The starting design was a 77-residue helical minibinder that sat with its second, third and fourth helices against Rod-determining factor A from Haloferax volcanii.

Target sequence: MRDSGRSVSRRGGRGPKIERIANRYGLDGLGDDLVDAWLGDGRAQRSLRELEGDVNKRLIRAALDEAGAHVLDGEAENFYRLLTGDDVTAGSRTDARNTLRERGVDVEQLEADIISYQSVYNYLKRHRNVEREDDDDDETDATEAGLATIRKLRSRLRTVTIDVVDRLVKAERVFIGAYEVEVDIRVTCTDCDTRMTPTALLSSGHCDCERERDE

Starting design: SEEERERALEILKRLVKFVAEREGEELTEEQIAYYAESALHAAPEGDLIPALDMIAEELDLTPSTYVAGERFIEENQ

Predicted starting complex, target first:
């Protein structure tokens, strides 16, 4: 009389998150696809950022398929941008979440299953023992590395804020309904007063100062 | 250094066990080593927060467990 075995694998699991996600979303061969794309074997070589996007868009597409929703071209990419993008307003992100919920997607699980480029790298290097001679991250990714750092800090601040709010709600010091936390960062050039997101500034490389147009 | 790496790995093994137990999971020693070693690759010398970030992602830690993990690192470095 053993009915407990099925209820045990609740969290963490055994092995890398990418393999657990592949199983959960029915993405057979996901790991092999990542290796091939990383090495450029039989296809164009892709960066860790591109692989991160590739995996997460496949997760979103699979979630929509599982919910019975018809997935139009570009829909998974658009939802990925709305759920994770640095320049997306809180209102747009909330609307995207609600749209996914209305289509039957478990948004909380989907967002928990979204993976970082660091997990992709760890999977390739640590689990699959695959190396790439030029290691893409060491040259043209300085801007992307900076943005990744900022993104991680935003995520940590959101997590800590949730913990604080939840704790105070439990202590009956704060009263709020269902909520979401959004962290916005603004960079203001003190010479021209232009306000920019970190993504806007770091991607373009400049503000609106007239010195930038001196040629 | 080799000594700093071994020290960090021992802290990370204890961290993995600690956060997993908070989430209601009993990991085997092999699982603990796997997650700790994987996370070590994300940690530049002297900073274990990037390793906690990876552990949190791999184990789907709740916000309260993540914060407890930050405190664990603070108290054990």
């Amino acid at each position: 009389m053993r009915d407990s075995g099925r209820s045990v694998s609740r969290r963490g699991g055994r092995g890398p998150k990418i393999e657990r996600i592949a199983n959960r979303y029915g993405l057979d061969g996901l790991g092999d696809d990542l290796v091939d794309a990383w090495l450029g074997d039989g296809r164009a070589q892709r960066s860790l950022r591109e692989l991160e996007g590739d995996v997460n868009k496949r997760l979103i597409r699979a979630a929509l398929d599982e919910a019975g929703a018809h997935v139009l071209d570009g829909e998974a990419e658009n939802f990925y941008r709305l759920l994770t993008g640095d320049d997306v307003t809180a209102g747009s992100r909330t609307d995207a979440r609600n749209t996914l919920r209305e289509r039957g997607v478990d948004v909380e699980q989907l967002e928990a299953d979204i993976i970082s480029y660091q997990s992709v790298y760890n999977y390739l290097k640590r689990h699959r023992n695959v190396e790439r001679e030029d290691d893409d991250d060491d040259e043209t990714d300085a801007t992307e590395a900076g943005l990744a750092t900022i993104r991680k800090l935003r995520s940590r601040l959101r997590t800590v804020t949730i913990d604080v709010v939840d704790r105070l709600v439990k202590a009956e010091r704060v009263f709020i309904g269902a909520y979401e936390v959004e962290v916005d960062i603004r960079v203001t050039c003190t010479d021209c007063d232009t306000r920019m997101t970190p993504t806007a500034l770091l991607s373009s490389g400049h503000c609106d100062c007239e010195r930038e147009r001196d040629e | 250094s080799e000594e700093e790496r071994e020290r960090a790995l021992e802290i990370l093994k204890r961290l993995v066990k600690f956060v997993a137990e908070r989430e209601g999971e009993e990991l085997t020693e092999e699982q603990i080593a796997y997650y700790a070693e994987s996370a070590l690759h994300a940690a530049p010398e002297g900073d274990l927060i990037p390793a906690l970030d990876m552990i949190a992602e791999e184990l789907d830690l709740t916000p309260s467990t993540y914060v407890a993990g930050e405190r664990f690192i603070e108290e054990n470095q």

All structures and binding effects described here were computed, and would need confirming by experiment.

On binder helix 2, Y34 and Y35 met the target loop spanning G13 to P16, while E37 and H41 reached target R126. On helix 3, M54 lay against target Q118, S119 and N122, and E57 hydrogen-bonded to target K17, S116 and S119. Helix 4 laid P63, Y66, V67 and E70 along the target helix running from R156 to D163. Each variant carried substitutions in the binder and was compared with the baseline, the best design up to that point.

The D60→Y variant was predicted probably to bind less tightly than the baseline. The loop aspartate had formed a salt bridge with target K17, despite lying near the like-charged target D113. Tyrosine packed against target K17, A112 and D113 and hydrogen-bonded to the last, but the pose shifted. Its new contacts may not have repaid the lost charge pair.

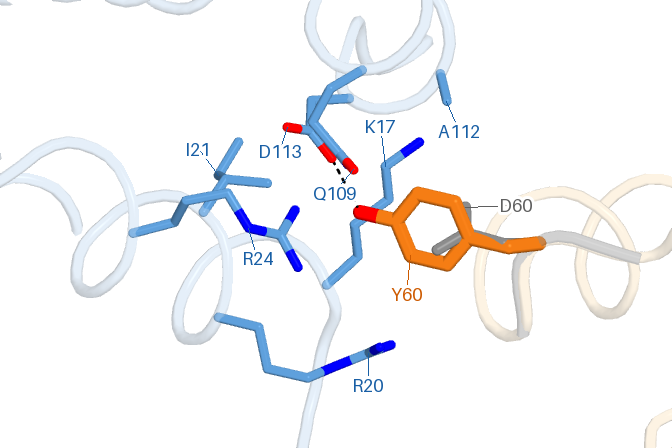
D60→Y near target K17, A112 and D113, with the old side chain gray, the new one orange and target residues blue. The close-ups each come from a single predicted structure, whose polar contacts are dashed; the text goes by what most predictions agree on, which may be fewer bonds.

For Y35→F + E70→L, the computed change in binding was a decrease. Lacking the hydroxyl, F35 rested on target G13 without the former hydrogen bonds to the backbone of target G13 and G15. L70 gave up the salt bridge to target R156 and found no lasting partner. Neither loss could be blamed separately.

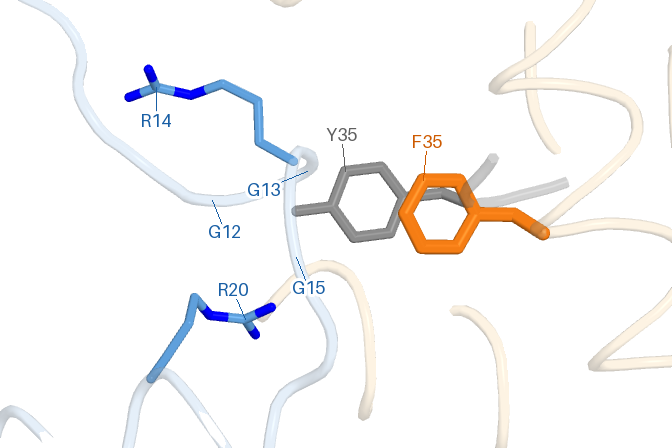
Y35→F beside target G13, R14 and G15.

Modeling suggested that, upon E37→H + L59→H, the binder lost much of its affinity. E37 had paired with target R126, whereas L59 on helix 3 had no consistent contact. A mostly neutral histidine would replace that charge poorly, but the variant could not be placed reliably enough to check.

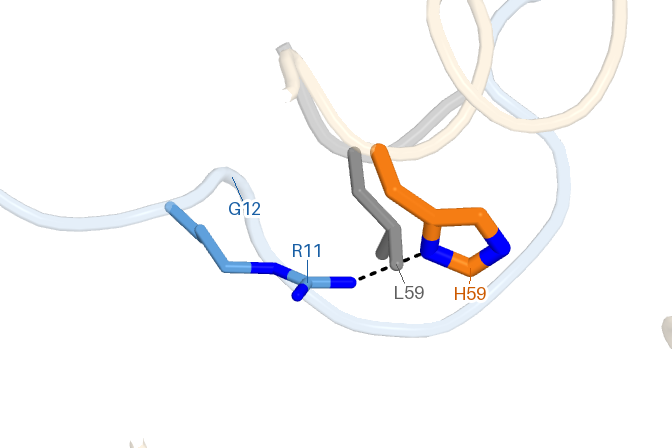
L59→H with target R11 and G12.

L59→S + Y66→N was expected to weaken binding greatly. Y66 had hydrogen-bonded to target R156 and lain against both it and target T159, a reach that asparagine would struggle to match. Losing the leucine might also have loosened the binder's own fold. No dependable complex emerged to separate these ideas.

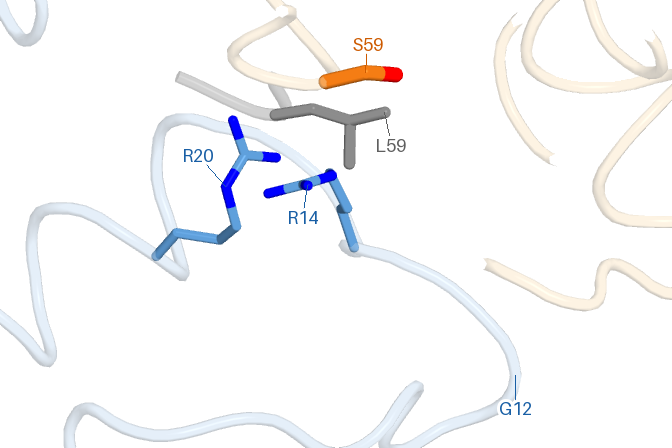
L59→S with target G12, R14 and R20.

Introduced into the binder, Q31→D + G46→Y + E70→M improved the predicted affinity, and all three entered the baseline. On helix 2, Q31 had only grazed target G13 and R14; D31 hydrogen-bonded to the G13 backbone, a suitable job for a carboxylate beside an exposed loop. Binder loop position 46 made no regular contact before or after, and M70 merely brushed target R156 and V160. The salt bridge from E70 was thus dispensable in this combination.

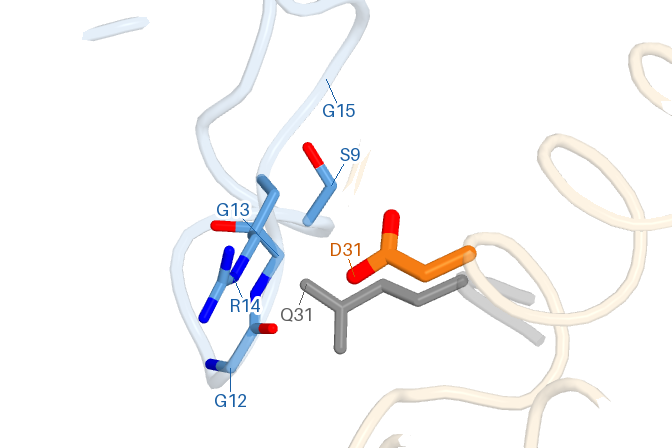
Q31→D beside target G12, G13 and R14.

In modelled binding, the M54→D variant was about unchanged, and it was not kept. Packing against target Q118 and S119 gave way to a hydrogen bond with target N122. Elsewhere, new contacts near the target's N terminus may have offset the loss of binder E37's salt bridge.

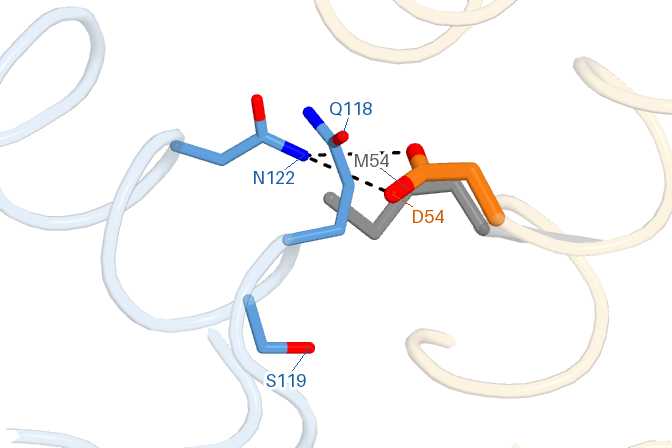
M54→D facing target Q118, S119 and N122.

The Y34→M + D53→W variant was predicted to bind far less tightly than the baseline. Y34 had rested on target P16, and D53 on helix 3 had formed a salt bridge with target R156. Removing a ring from the proline and putting a bulky indole in place of the acid could both have hurt, though the new arrangement was too uncertain to read.

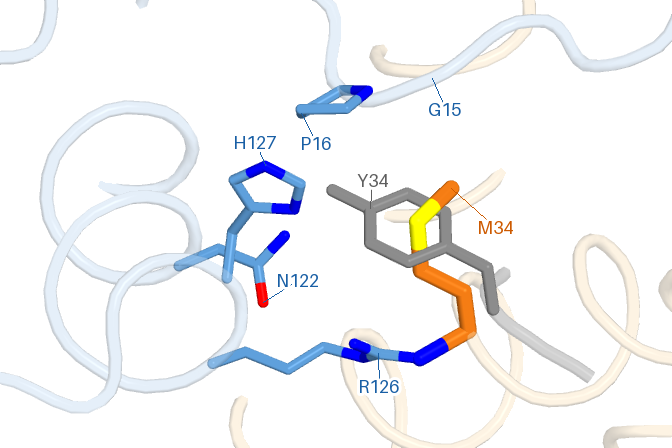
Y34→M near target P16, N122 and R126.

The computed effect of E25→I + A33→E was an increase in binding, and both were carried forward. Isoleucine in the binder loop still packed against target R14 but gave up the salt bridge, a reminder that arginine also offers a hydrocarbon stem. Position 33 on helix 2 had no stable target partner in either form. Binder D31 gained hydrogen bonds to the backbone of target R14 and G15, so the pair may have helped by seating that loop better.

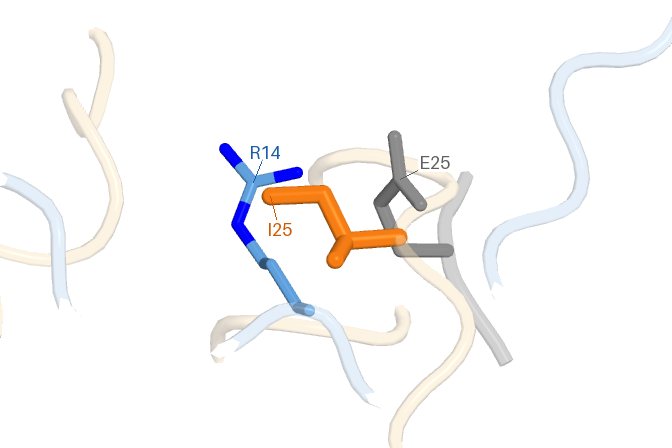
E25→I beside target R14.

Upon P63→E, modeling indicated a large loss of affinity. Proline had fitted against target T159, I162 and D163. Glutamate instead met target R156 and V160 in a shifted pose, forming a salt bridge with the arginine. A long acid was presumably ill suited to a compact site beside an aspartate.

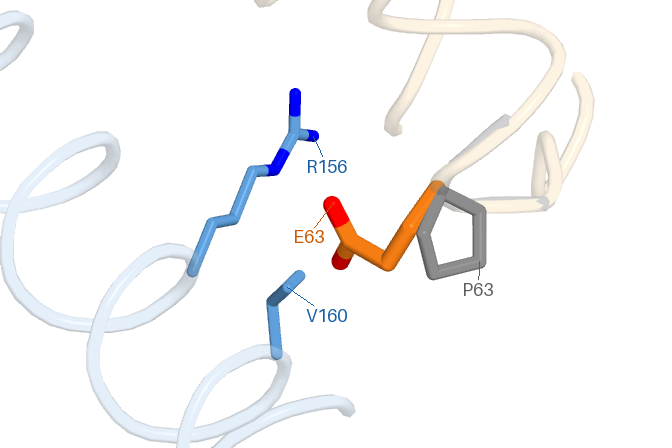
P63→E with target R156 and V160, the old binder laid onto the new pose.

H41→N + D53→Q + V67→H was expected to weaken binding severely. N41 lost the packing on target Y121, Q53 traded the salt bridge with target R156 for contact with target K152 and L153, and H67 no longer held target V160 and D163. With contacts altered on three helices and the binder displaced, no single cause stood out.

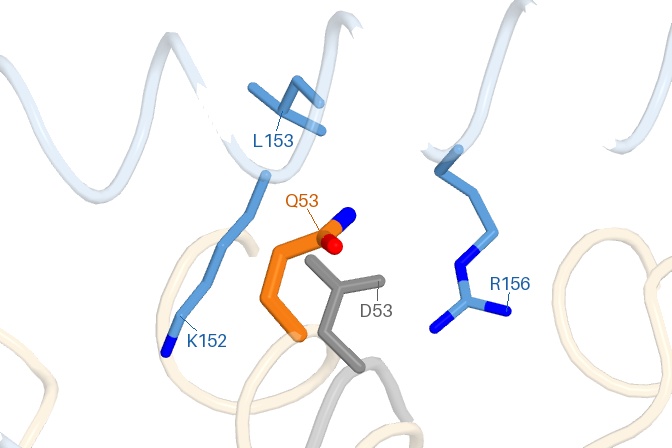
D53→Q near target K152, L153 and R156.

Together, D60→E + P63→H + V67→N left the predicted affinity badly compromised. As the pose moved, E60 formed salt bridges with target R20 and R24 in place of K17. H63 lost target I162, while N67 stayed on target V160 and hydrogen-bonded to target D163. The added polar contacts apparently could not replace the original nonpolar fit of helix 4.

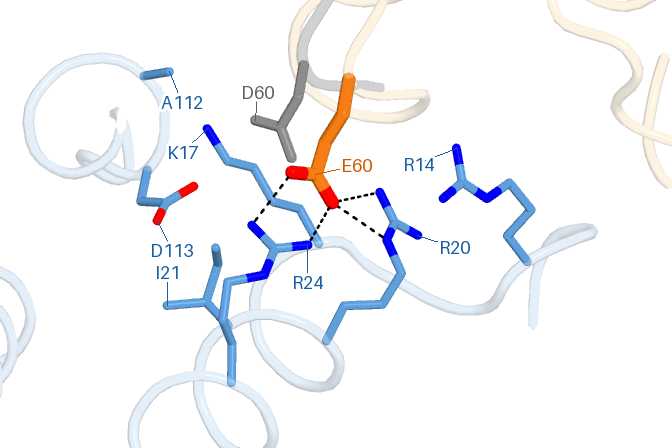
D60→E among target K17, R20, R24 and D113.

As for binding, the S38→D + Y66→F variant was computed to be impaired. On helix 2, S38 had simply touched target N122; D38 added hydrogen bonds to it and a salt bridge to target R126. F66 stayed against target R156 but lost the hydrogen bond there and the contact with target T159. The missing hydroxyl or the accompanying shift in pose may have outweighed the gains.

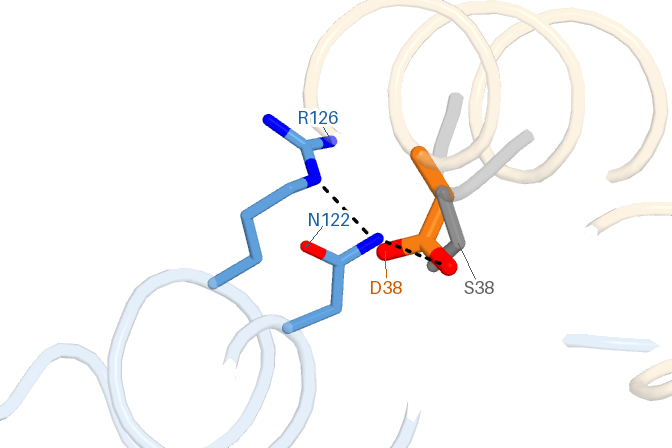
S38→D facing target N122 and R126.

The E57→K variant was predicted to hold the target far less tightly than the baseline did. Glutamate had hydrogen-bonded to both the backbone and side chain of target S116. Lysine turned to the backbone of target E111 and I114 and brought a positive charge close to target K17. This lone substitution suggested that the site needed an acidic hydrogen-bond acceptor.

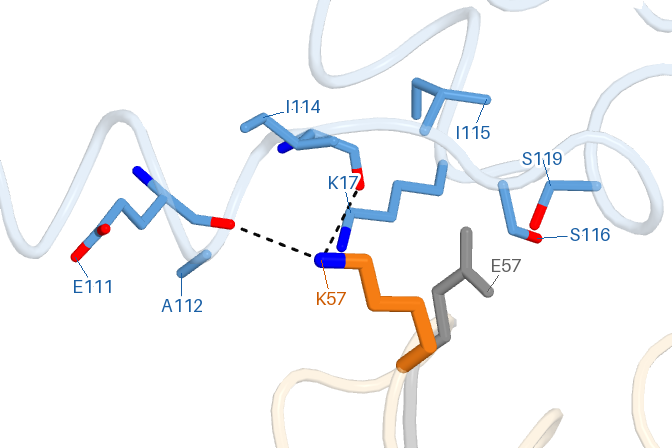
E57→K among target K17, E111, I114 and S116.

For Y35→E + H41→G, the calculations showed essentially no change in binding, so the baseline stood. E35 lost the tyrosine's contacts with target R14, G15 and R20, and G41 lost the packing on target Y121. New hydrogen bonds from binder E37 and S38 to target R126 and N122, respectively, may have compensated.

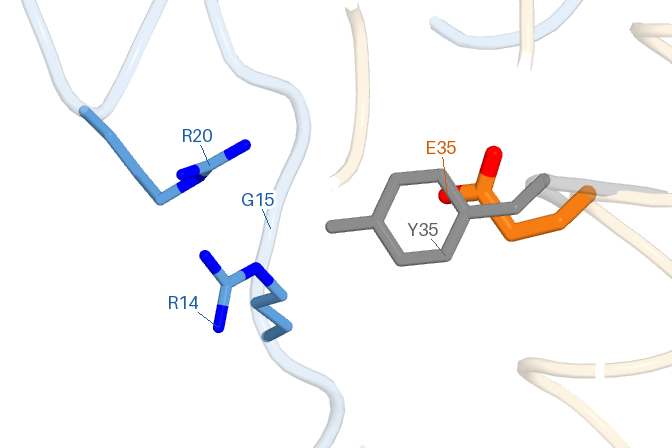
Y35→E near target R14, G15 and R20.

Modeling suggested that, upon A39→G, the binder gained affinity, and glycine joined the baseline. Neither residue at this helix 2 position made a sustained target contact, so the effect seemed indirect. Binder S38 now hydrogen-bonded to target N122, H41 reached target K125, and M54 packed against target N122. Removing the methyl group perhaps let these side chains settle against the target helix.

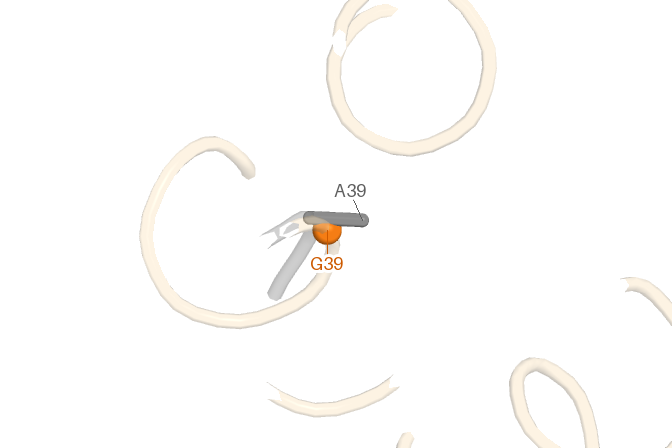
A39→G, with no target residue close enough to be drawn.

D31→E + Y46→N was expected to leave binding about the same and was not adopted. The longer acid still hydrogen-bonded to the target backbone, at G13 as well as R14, while binder position 46 remained without a partner. Either carboxylate seemed able to serve this loop.

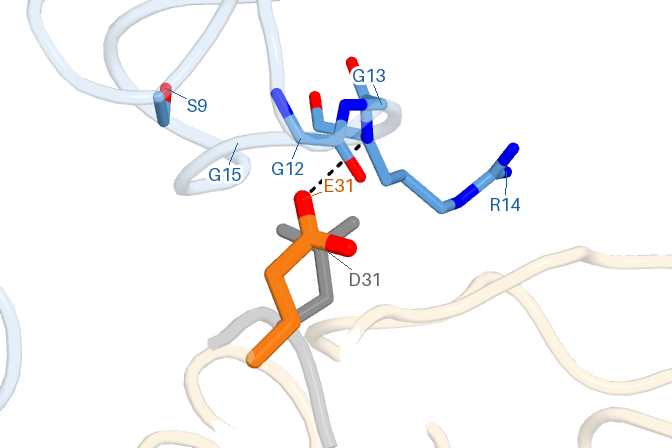
D31→E beside target G12, G13 and R14.

Introducing E37→Y + M54→N + E57→L sharply reduced the predicted affinity. It removed the acid paired with target R126, the methionine lying on target Q118, S119 and N122, and the carboxylate bonded to target S116. No trustworthy placement was found. The result agreed with the earlier sensitivity of E57 without isolating it.

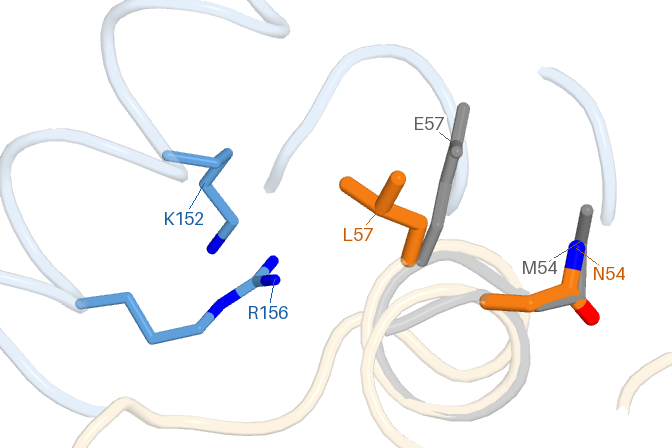
E57→L + M54→N with target K152 and R156, the old binder laid onto the new pose.

Modelled binding was impaired in the H41→E + L59→E variant. H41 had lain across target Y121, K125 and R126; glutamate formed salt bridges with the latter two but left the tyrosine. Binder position 59, previously at the fringe of target R14 and R20, bonded through its backbone to target R10. The pose moved and binder I25, L27 and D31 lost contacts with target R14, which may have cost more than the charge pairs supplied.

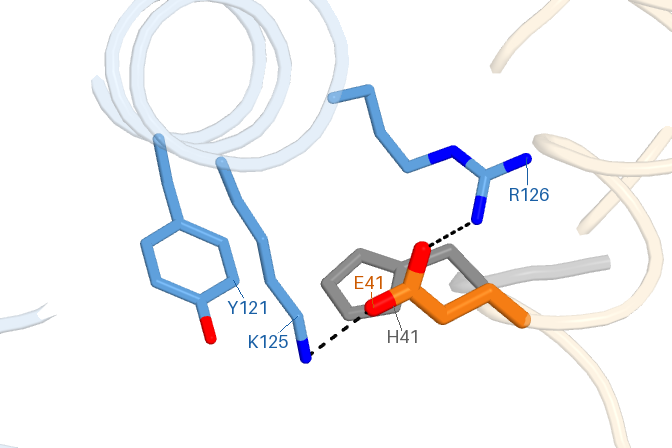
H41→E facing target Y121, K125 and R126.

The P63→N variant was predicted to bind less tightly than the baseline. Asparagine kept the packing against target T159 and I162 but lost target D163. Like glutamate and histidine before it, it did not reproduce proline's full set of contacts, suggesting that the compact, rigid ring mattered.

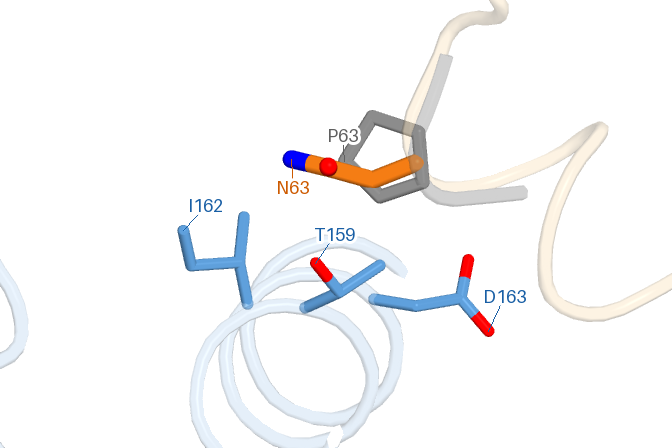
P63→N against target T159, I162 and D163.

The best design overall carried E25→I + Q31→D + A33→E + A39→G + G46→Y + E70→M. It was predicted to bind far better than the starting design, and its interface was modelled with confidence.

Final design: SEEERERALEILKRLVKFVAEREGIELTEEDIEYYAESGLHAAPEYDLIPALDMIAEELDLTPSTYVAGMRFIEENQ

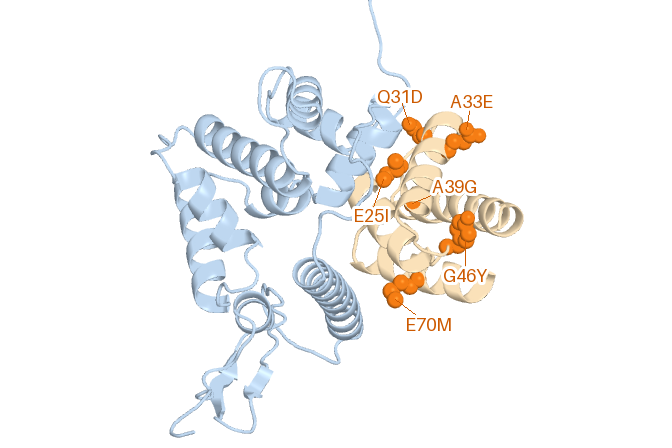
The final complex, with the target pale blue, the binder pale orange and side chains that differ from the start as orange spheres.

The predictions favored a binder that held three parts of the target at once. At the target's glycine-rich loop, they favored an acid at binder position 31 to accept backbone hydrogen bonds, with nonpolar I25 and L27 against target R14 and aromatic Y34 on target P16. In the middle, the clearest preference was for glutamate at binder position 57, facing target S116. Glycine at binder position 39 appeared to help indirectly, while positions 35 and 54 tolerated an acid in some settings.

Along the target helix bearing R156, the predictions favored proline at binder position 63. They also supported keeping the binder's acidic D53, hydrogen-bonding aromatic Y66 and small nonpolar V67, as well as E37 opposite target R126, although these were only changed in combinations. The changes to avoid were a positive charge at binder position 57, polar replacements for the proline, and new salt bridges that came at the expense of the existing pose and its grip on the target loop.